The target was a bacterial ABM domain-containing protein.

Target sequence: MTVARLYIIPAADGKSAEMEEALVELSKVVSAADGSEGVELLRDLGNEHRFIFIEKWASEEHHARSLAAMPAGSLDGVQAAAGGPPDGAYYDYLLS

Starting antibody Fv, with heavy and light chains each numbered sequentially: VH: QVQLQESGPGLVKPSQTLSLTCSFSGFSLTNMLISVGWIRQPSGKGLEWLAYIYAFDNKDYNPSLKSRLTISKDTSKNQVSLKITSVTAADTAVYFCARNFDDVIDYWGQGTLVTVSS VL: DIQMTQSTSSLSASVGDRVTITCRASQRIYRAVAWYQQKPGKAVKLLIYYAKILHSGVPSRFSGSGSGTDYTLTISSLQQEDFATYFCQQFKSSPLTFGQGTKLEIK

Folding the sequences together gives this model.
Amino acid sequence: MTVARLYIIPAADGKSAEMEEALVELSKVVSAADGSEGVELLRDLGNEHRFIFIEKWASEEHHARSLAAMPAGSLDGVQAAAGGPPDGAYYDYLLS
Amino acid sequence: QVQLQESGPGLVKPSQTLSLTCSFSGFSLTNMLISVGWIRQPSGKGLEWLAYIYAFDNKDYNPSLKSRLTISKDTSKNQVSLKITSVTAADTAVYFCARNFDDVIDYWGQGTLVTVSS
Amino acid sequence: DIQMTQSTSSLSASVGDRVTITCRASQRIYRAVAWYQQKPGKAVKLLIYYAKILHSGVPSRFSGSGSGTDYTLTISSLQQEDFATYFCQQFKSSPLTFGQGTKLEIK
């Protein structure tokens, strides 16, 4: 059963375009990980600095293991554009 | 290999400020998913979370103690520090440094005993 | 604040026993619970997070379960090195809070 790992990610002031580019690149790394079922990336229409990064996983365990296996530097672009730490949680799909 | 090591004064007099330092290795506080902070345990009692600090200088404090706590970091030295003002005997505890990774505390230090006594 | 209650403060068992330690949250925490092992003078070790996920390097005899407010840690065949104090901890909301601990002692 697919589980989502959802992150709310704040871009730093003036860094919305950089954050978008960095999250697109991160999505490629995440999509290649074992147990990944893809990524969705959203930007808040009312707040250009707020992004939602949705990782689809075969299980919570696949997401947890992916963090240990993440290539060094994979978060560098996101980190450079970020205005603060992400807010993350797991979600079940109730309707898809 | 992730390691955290606490250092502190051992003994502090009442009303003084308790200062603690955590030195860590095997990671840097530059990863947006990581925070480092402090948990304490009075003798024979449970664990109490105190504070975390993030790569972005964002901080999270236990609200019951917030007015007496200051957490800070030195990213280049891989160190996090905690100050607790106006200490009393109730602050006597083993103090642990810990790493939070993506919402989960995954590594702890050995702990350092601080005794508040006249 | 979410309170975590471990109603059993100590538990006696023998090597080879199956041991279950319980933890109750004061409100639903949606599996945002971790289990830790503490031995005197040693760094605390993470065993289980999100109620059931085994941390890297933790022996498979450890398992976790539960939902809602009620969570358990199980050791399927107790080993000599498992005599320790075990804590649950919620990470659903700040402040992070811990159970009082259950000391597992040799019988």

All structures and binding outcomes here are predictions from modelled interfaces, not measurements.

The first variant combined heavy p.Thr30Gln and p.Phe56His, and was predicted to bind about as tightly as the starting design. In CDR-H1, position 30 only grazed target Gln79 with either side chain. In CDR-H2, Phe56 had rested against target Gln79, Ala82, Gly84 and Pro85, where a helix runs into a loop. Histidine gave up Gln79 and Pro85 but reached Gly83 and hydrogen-bonded to the Ala82 backbone. This may have been an even trade, and neither mutation was kept.

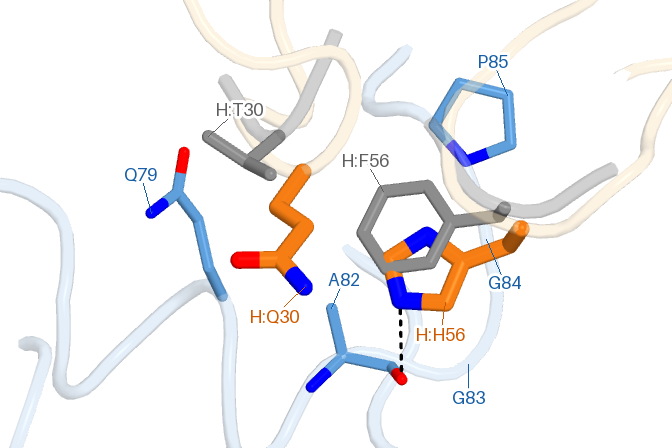
Heavy p.Phe56His and p.Thr30Gln near target Gln79 and Ala82 to Pro85, with old side chains in gray, new ones in orange and target residues in blue. Throughout, dashed lines are the polar contacts of just the one model drawn; the text counts only contacts that most of the models share.

In the heavy p.Met32Leu variant, predicted recognition of the target was about equal to that of the starting design. Met32, in CDR-H1, had lain against target Val78, Gln79 and Pro86, with a backbone hydrogen bond to Gln79. Leucine exchanged Val78 for Leu75 and preserved the rest. One hydrophobic neighbor apparently served as well as another, and the starting design stayed in place.

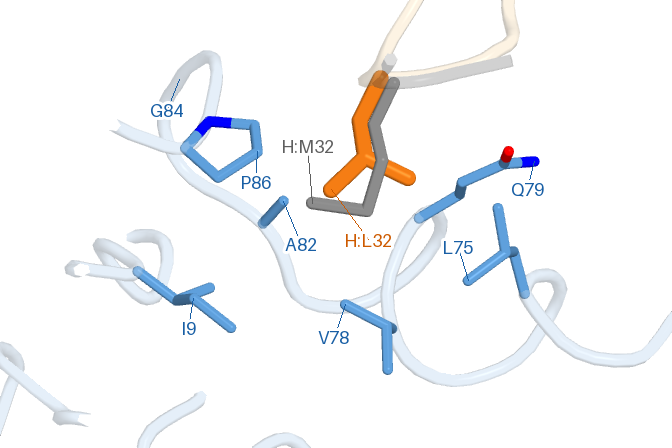
Heavy p.Met32Leu among target Leu75, Val78, Gln79 and Pro86.

Per the model, binding after heavy p.Met32Val moved upward, making this the best design so far. Valine touched the same target residues as methionine, Val78, Gln79 and Pro86, and kept the backbone hydrogen bond, so the contacts alone did not explain the gain. One possibility is that a short, branched side chain gives up less freedom on binding than a long, flexible one.

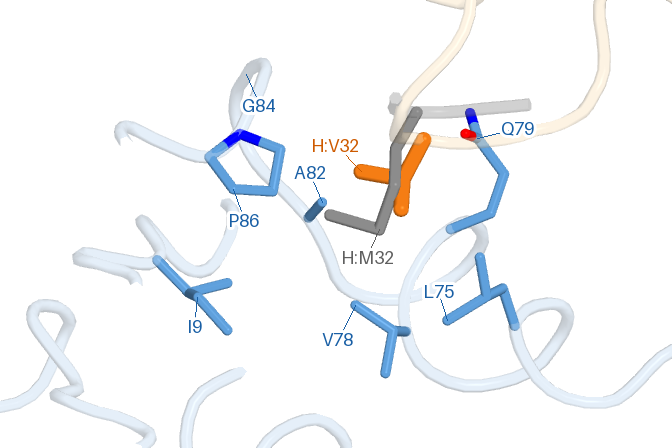
Heavy p.Met32Val among target Leu75, Val78, Gln79 and Pro86.

A variant adding heavy p.Thr30Glu and p.Asp102Glu with light p.Tyr49Phe and p.Tyr50Phe was predicted to bind less tightly than the best design so far, and was dropped. In CDR-H3, Glu102 reproduced the aspartate's salt bridge to target Arg5, hydrogen bond to Tyr7 and packing against Tyr7 and Leu67. Light framework position 49 still met target Ala64, CDR-L2 position 50 still met target Tyr90, and heavy position 30 remained peripheral. Elsewhere, heavy Phe56 lost touch with target Gln79. The longer acid might have nudged the binder, but these similar contacts identified no single cause.

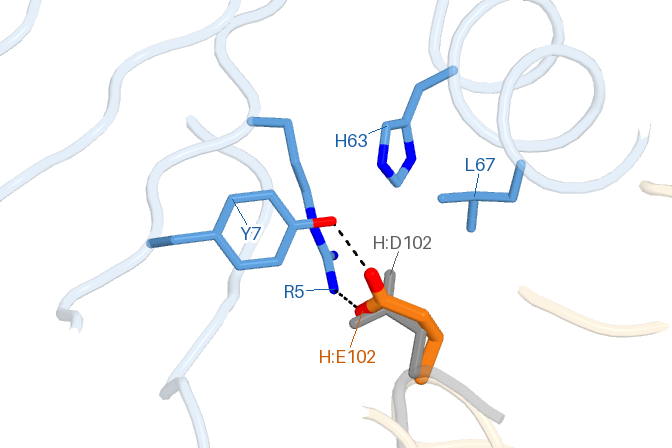
Heavy p.Asp102Glu beside target Arg5, Tyr7, His63 and Leu67.

With heavy p.Asn31Asp, p.Leu33Val and p.Asp102Met plus light p.Tyr50Glu, predicted recognition was far poorer than in the best design so far. The variant could not be placed reliably on the target, leaving no new contacts to interpret. Previously, heavy Asn31 had brushed target Leu75 and Gln79, heavy Leu33 had met target Leu75, and light Tyr50 had leaned on target Tyr90. Methionine cannot replace the salt bridge from heavy Asp102 to target Arg5, a plausible contributor to the loss. None of these mutations was retained.

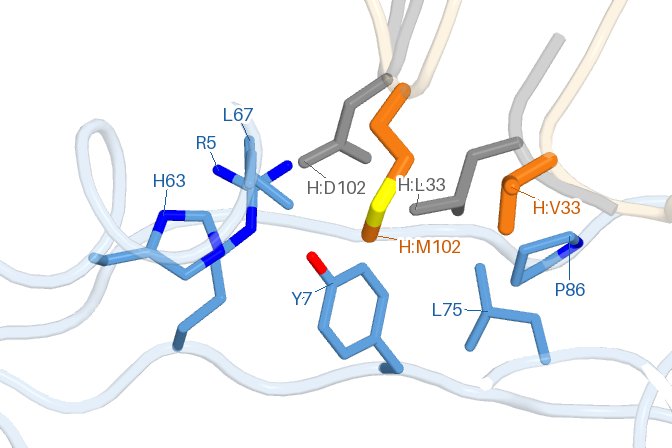
Heavy p.Asp102Met and p.Leu33Val with target Arg5, Tyr7, Leu67, Leu75 and Pro86.

Modelled binding after heavy p.Leu33Phe and p.Ala55Ser moved downward, and the pair was set aside. In CDR-H1, Leu33 had contacted target Leu75, whereas phenylalanine also reached Tyr7, Leu67 and Pro86. In CDR-H2, Ser55 turned alanine's faint contact with target Gln79 into a hydrogen bond. Both positions thus gained contacts while the design fared worse. The ring may have been too bulky, though this variant did not separate the mutations.

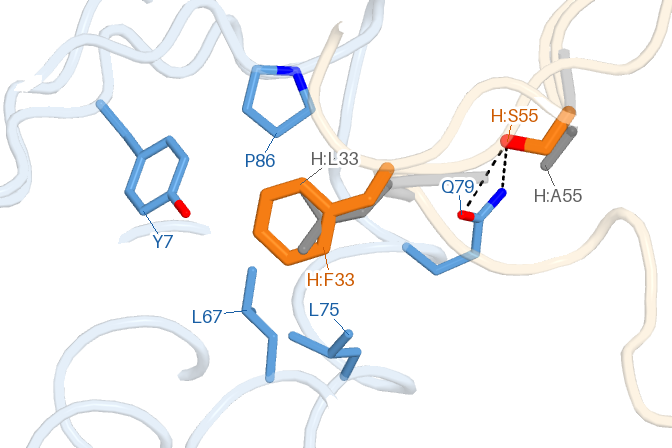
Heavy p.Leu33Phe and p.Ala55Ser with target Tyr7, Leu67, Leu75, Gln79 and Pro86.

The complex with the light p.Ile53Arg variant was predicted to be less tight than with the best design so far, so isoleucine stayed. This CDR-L2 residue had scarcely reached target Glu60. Arginine formed a salt bridge with Glu60, hydrogen-bonded to Tyr90 and lay against both and Ala64, while heavy Leu33 picked up target Tyr7. These gains did not explain the decline. Stripping water from a charged, flexible side chain and fixing it in place may have cost more than the new bonds returned.

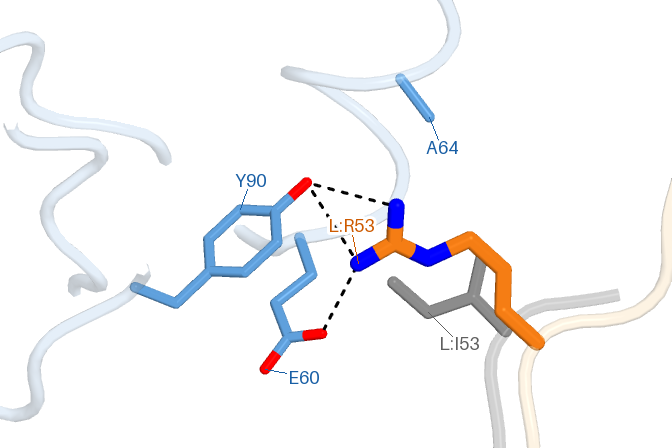
Light p.Ile53Arg beside target Glu60, Ala64 and Tyr90.

In the heavy p.Leu33Tyr variant, computed recognition was far poorer than in the best design so far. Tyrosine kept leucine's contact with target Leu75 and extended to Tyr7 and Leu67, but its hydroxyl found no hydrogen bond to the target. Together with the phenylalanine variant, this suggested that the largely hydrophobic patch accommodated a large ring poorly, especially one with a polar tip. Leucine was retained.

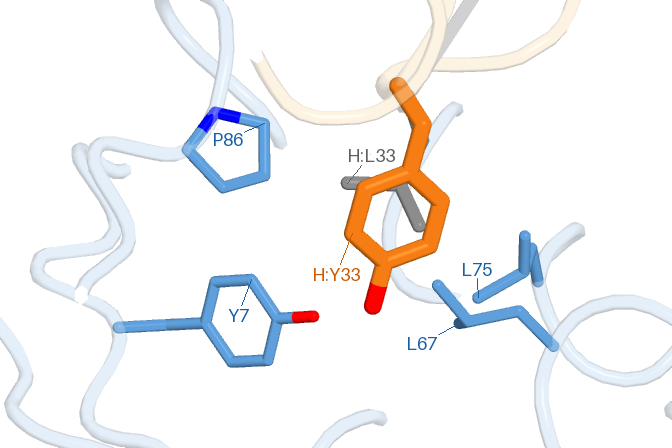
Heavy p.Leu33Tyr among target Tyr7, Leu67, Leu75 and Pro86.

Per the model, binding after heavy p.Asp102Asn fell far below that of the best design so far. Asparagine hydrogen-bonded to target Arg5 and Tyr7 and still touched Leu67, but the salt bridge and the packing against Tyr7 were gone. Because asparagine is nearly the size of aspartate but neutral, this was the clearest sign that the negative charge facing target Arg5 mattered. Aspartate stayed.

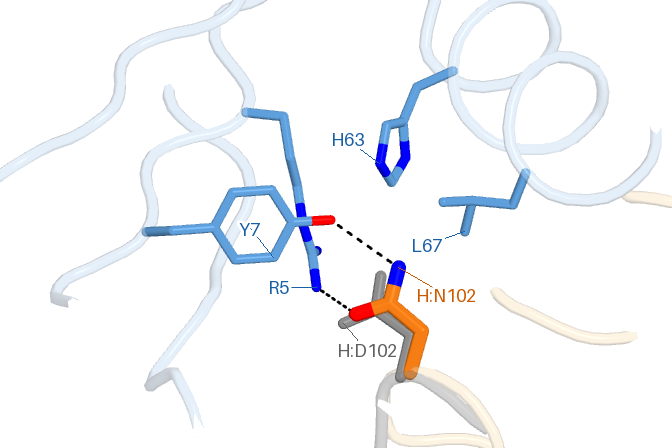
Heavy p.Asp102Asn beside target Arg5, Tyr7, His63 and Leu67.

The heavy p.Asp102Phe variant was expected to bind far less tightly than the best design so far, and was discarded. The ring sat against target Arg5 and Tyr7 without the salt bridge, hydrogen bond or Leu67 contact. The disturbance also seemed to spread: target Gln79 lost its backbone hydrogen bond with heavy Val32 and its contact with heavy Phe56.

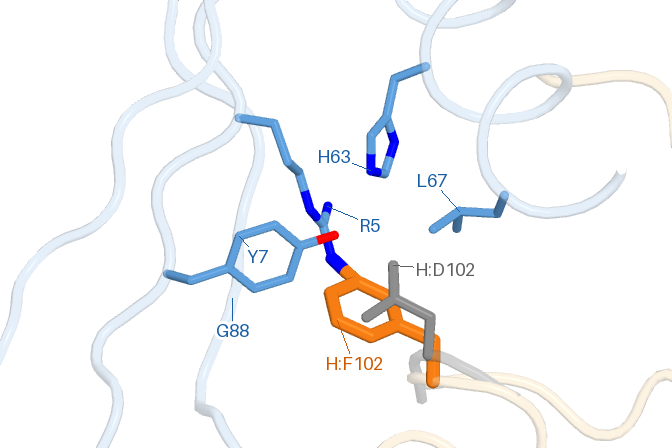
Heavy p.Asp102Phe with target Arg5, Tyr7, His63, Leu67 and Gly88.

With heavy p.Phe56Arg and p.Asp102Phe plus light p.Tyr50Gly and p.Ile53Leu, predicted recognition was far poorer, and the best design so far stood. No dependable bound arrangement emerged. The mutations removed the acid facing target Arg5 and the rings that had met target Tyr90 and the loop around Gly84, while light Ile53 had only skimmed target Glu60. Since heavy p.Asp102Phe had been very damaging alone, little could be concluded about its companions.

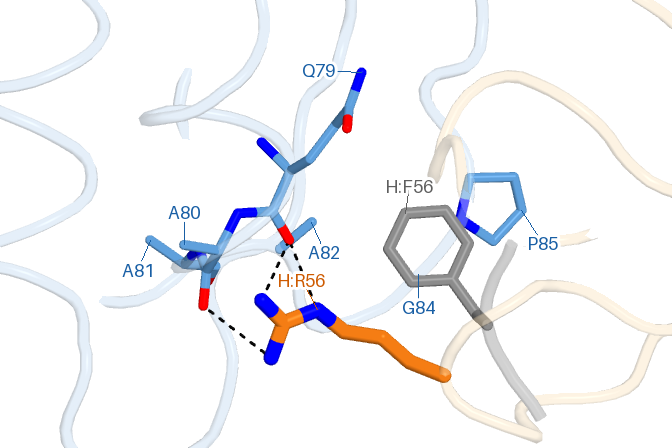
Heavy p.Phe56Arg with target Gln79, Ala82, Gly84 and Pro85.

Modelled binding after heavy p.Ala55Ser and light p.Lys52His moved upward, and both joined heavy Val32 in the best design so far. Ser55 again hydrogen-bonded to target Gln79, which alanine had hardly reached. In CDR-L2, Lys52 had made no lasting contact, whereas histidine hydrogen-bonded to target Glu60. Either bond could have helped, each pairing a compact polar group with a polar partner. Serine's presence here also made heavy Phe33 the likelier cause of the earlier pair's decline.

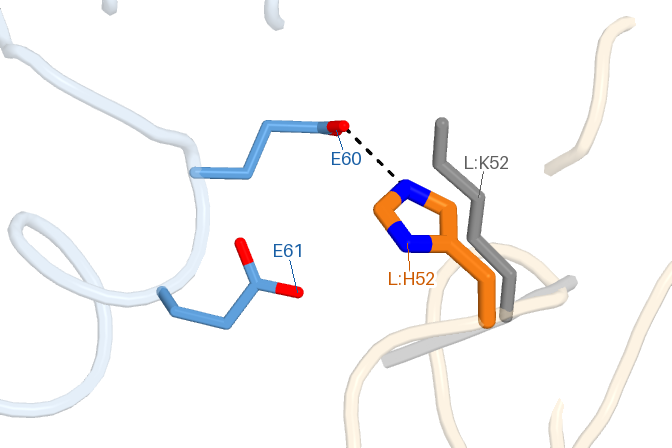
Light p.Lys52His beside target Glu60 and Glu61.

A variant carrying heavy p.Phe56Ser with light p.Ala32Lys, p.Ile53Leu and p.Ser94Leu was predicted to bind more tightly, and became the best design so far. Of the ring's former partners, heavy Ser56 kept only target Gly84. Light Lys32, in CDR-L1, came just within reach of target Gly88 and Ala89, where alanine had made no steady contact. Light Leu53 met target Glu60, Glu61 and Tyr90, as isoleucine had in the preceding design, and position 94 in CDR-L3 stayed unengaged.

Elsewhere, heavy Ser55 switched to a backbone hydrogen bond with target Gln79, heavy Val32 lost target Val78, and light Tyr49 lost target Ala64. The contacts did not account for the improvement, and no one mutation could be credited.

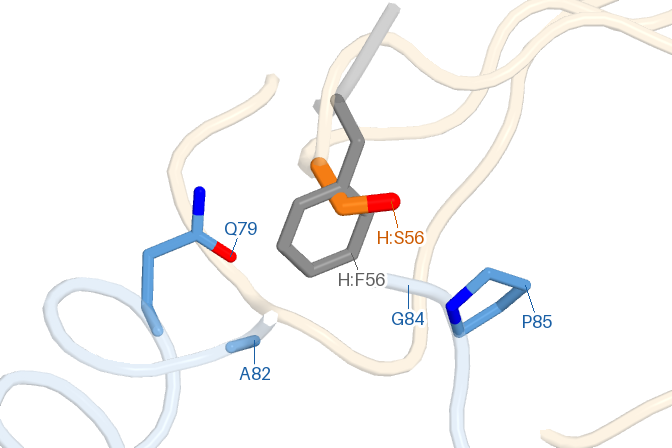
Heavy p.Phe56Ser near target Gln79, Ala82, Gly84 and Pro85.

In the heavy p.Asn31Ser and p.Asp102Ser variant, predicted recognition was far poorer than in the best design so far, and neither mutation was kept. Position 31 stayed at the fringe of target Leu75 and Gln79. Ser102 hydrogen-bonded to target Arg5 but lost the salt bridge and the contacts with Tyr7 and Leu67. Heavy Leu33 also left target Pro86, and heavy Ser55 returned to its earlier bond with target Gln79. A potentially repulsive approach between heavy Asp103 and target Asp87 disappeared, but that apparently could not offset losing the acid at 102.

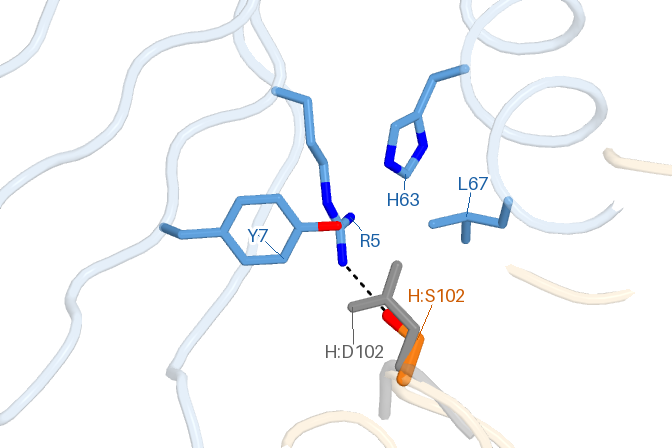
Heavy p.Asp102Ser beside target Arg5, Tyr7, His63 and Leu67.

Per the model, binding after heavy p.Ser55Ala and light p.His52Lys moved downward, so these reversions were not kept. Ala55 preserved the backbone hydrogen bond to target Gln79, and Lys52 replaced histidine's hydrogen bond to target Glu60 with a salt bridge. As at light position 53, a new salt bridge to that glutamate did not guarantee a gain. The result supported serine and histidine as a pair, without showing which mattered more.

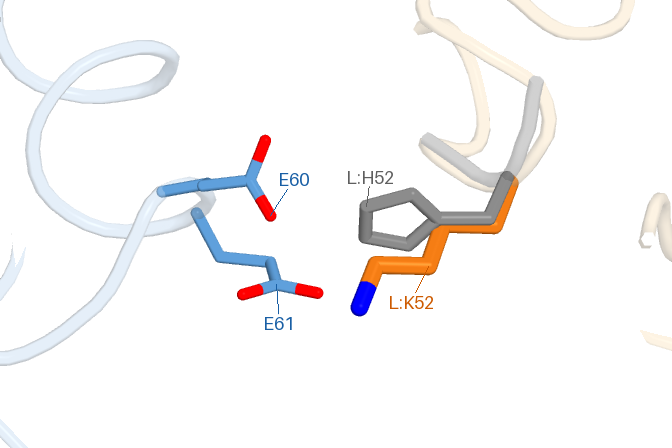
Light p.His52Lys beside target Glu60 and Glu61.

The best design overall carried heavy p.Met32Val, p.Ala55Ser and p.Phe56Ser with light p.Ala32Lys, p.Lys52His, p.Ile53Leu and p.Ser94Leu. Its interface was modelled with confidence, and its predicted binding was far better than that of the start.

Final sequences: VH: QVQLQESGPGLVKPSQTLSLTCSFSGFSLTNVLISVGWIRQPSGKGLEWLAYIYSSDNKDYNPSLKSRLTISKDTSKNQVSLKITSVTAADTAVYFCARNFDDVIDYWGQGTLVTVSS VL: DIQMTQSTSSLSASVGDRVTITCRASQRIYRKVAWYQQKPGKAVKLLIYYAHLLHSGVPSRFSGSGSGTDYTLTISSLQQEDFATYFCQQFKSLPLTFGQGTKLEIK

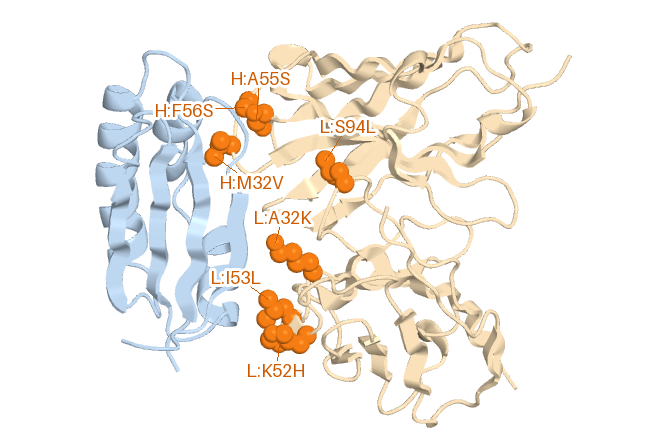
The whole final complex, with the target in pale blue, the binder in pale orange and side chains that differ from the start as orange spheres.

Above all, the predictions favored aspartate at heavy 102, a short acid facing target Arg5 and Tyr7. Every variant with a neutral residue there fared far worse, and the one containing glutamate also declined. Around it, heavy Asp103 and light Tyr50 engaged target Arg5 and heavy Phe101 met target Leu67, while heavy Tyr54 and Asn58 lay against target Pro85, though none of these was tested alone.

Against target Leu75, Gln79 and Pro86, the predictions favored modest aliphatic side chains, valine at heavy 32 and leucine at heavy 33. Serines at heavy 55 and 56, with histidine at light 52 and leucine at light 53 near target Glu60, were supported only in combinations. The changes to avoid were removing the charge at heavy 102, placing aromatic rings at heavy 33, and reaching for target Glu60 with long, positively charged side chains.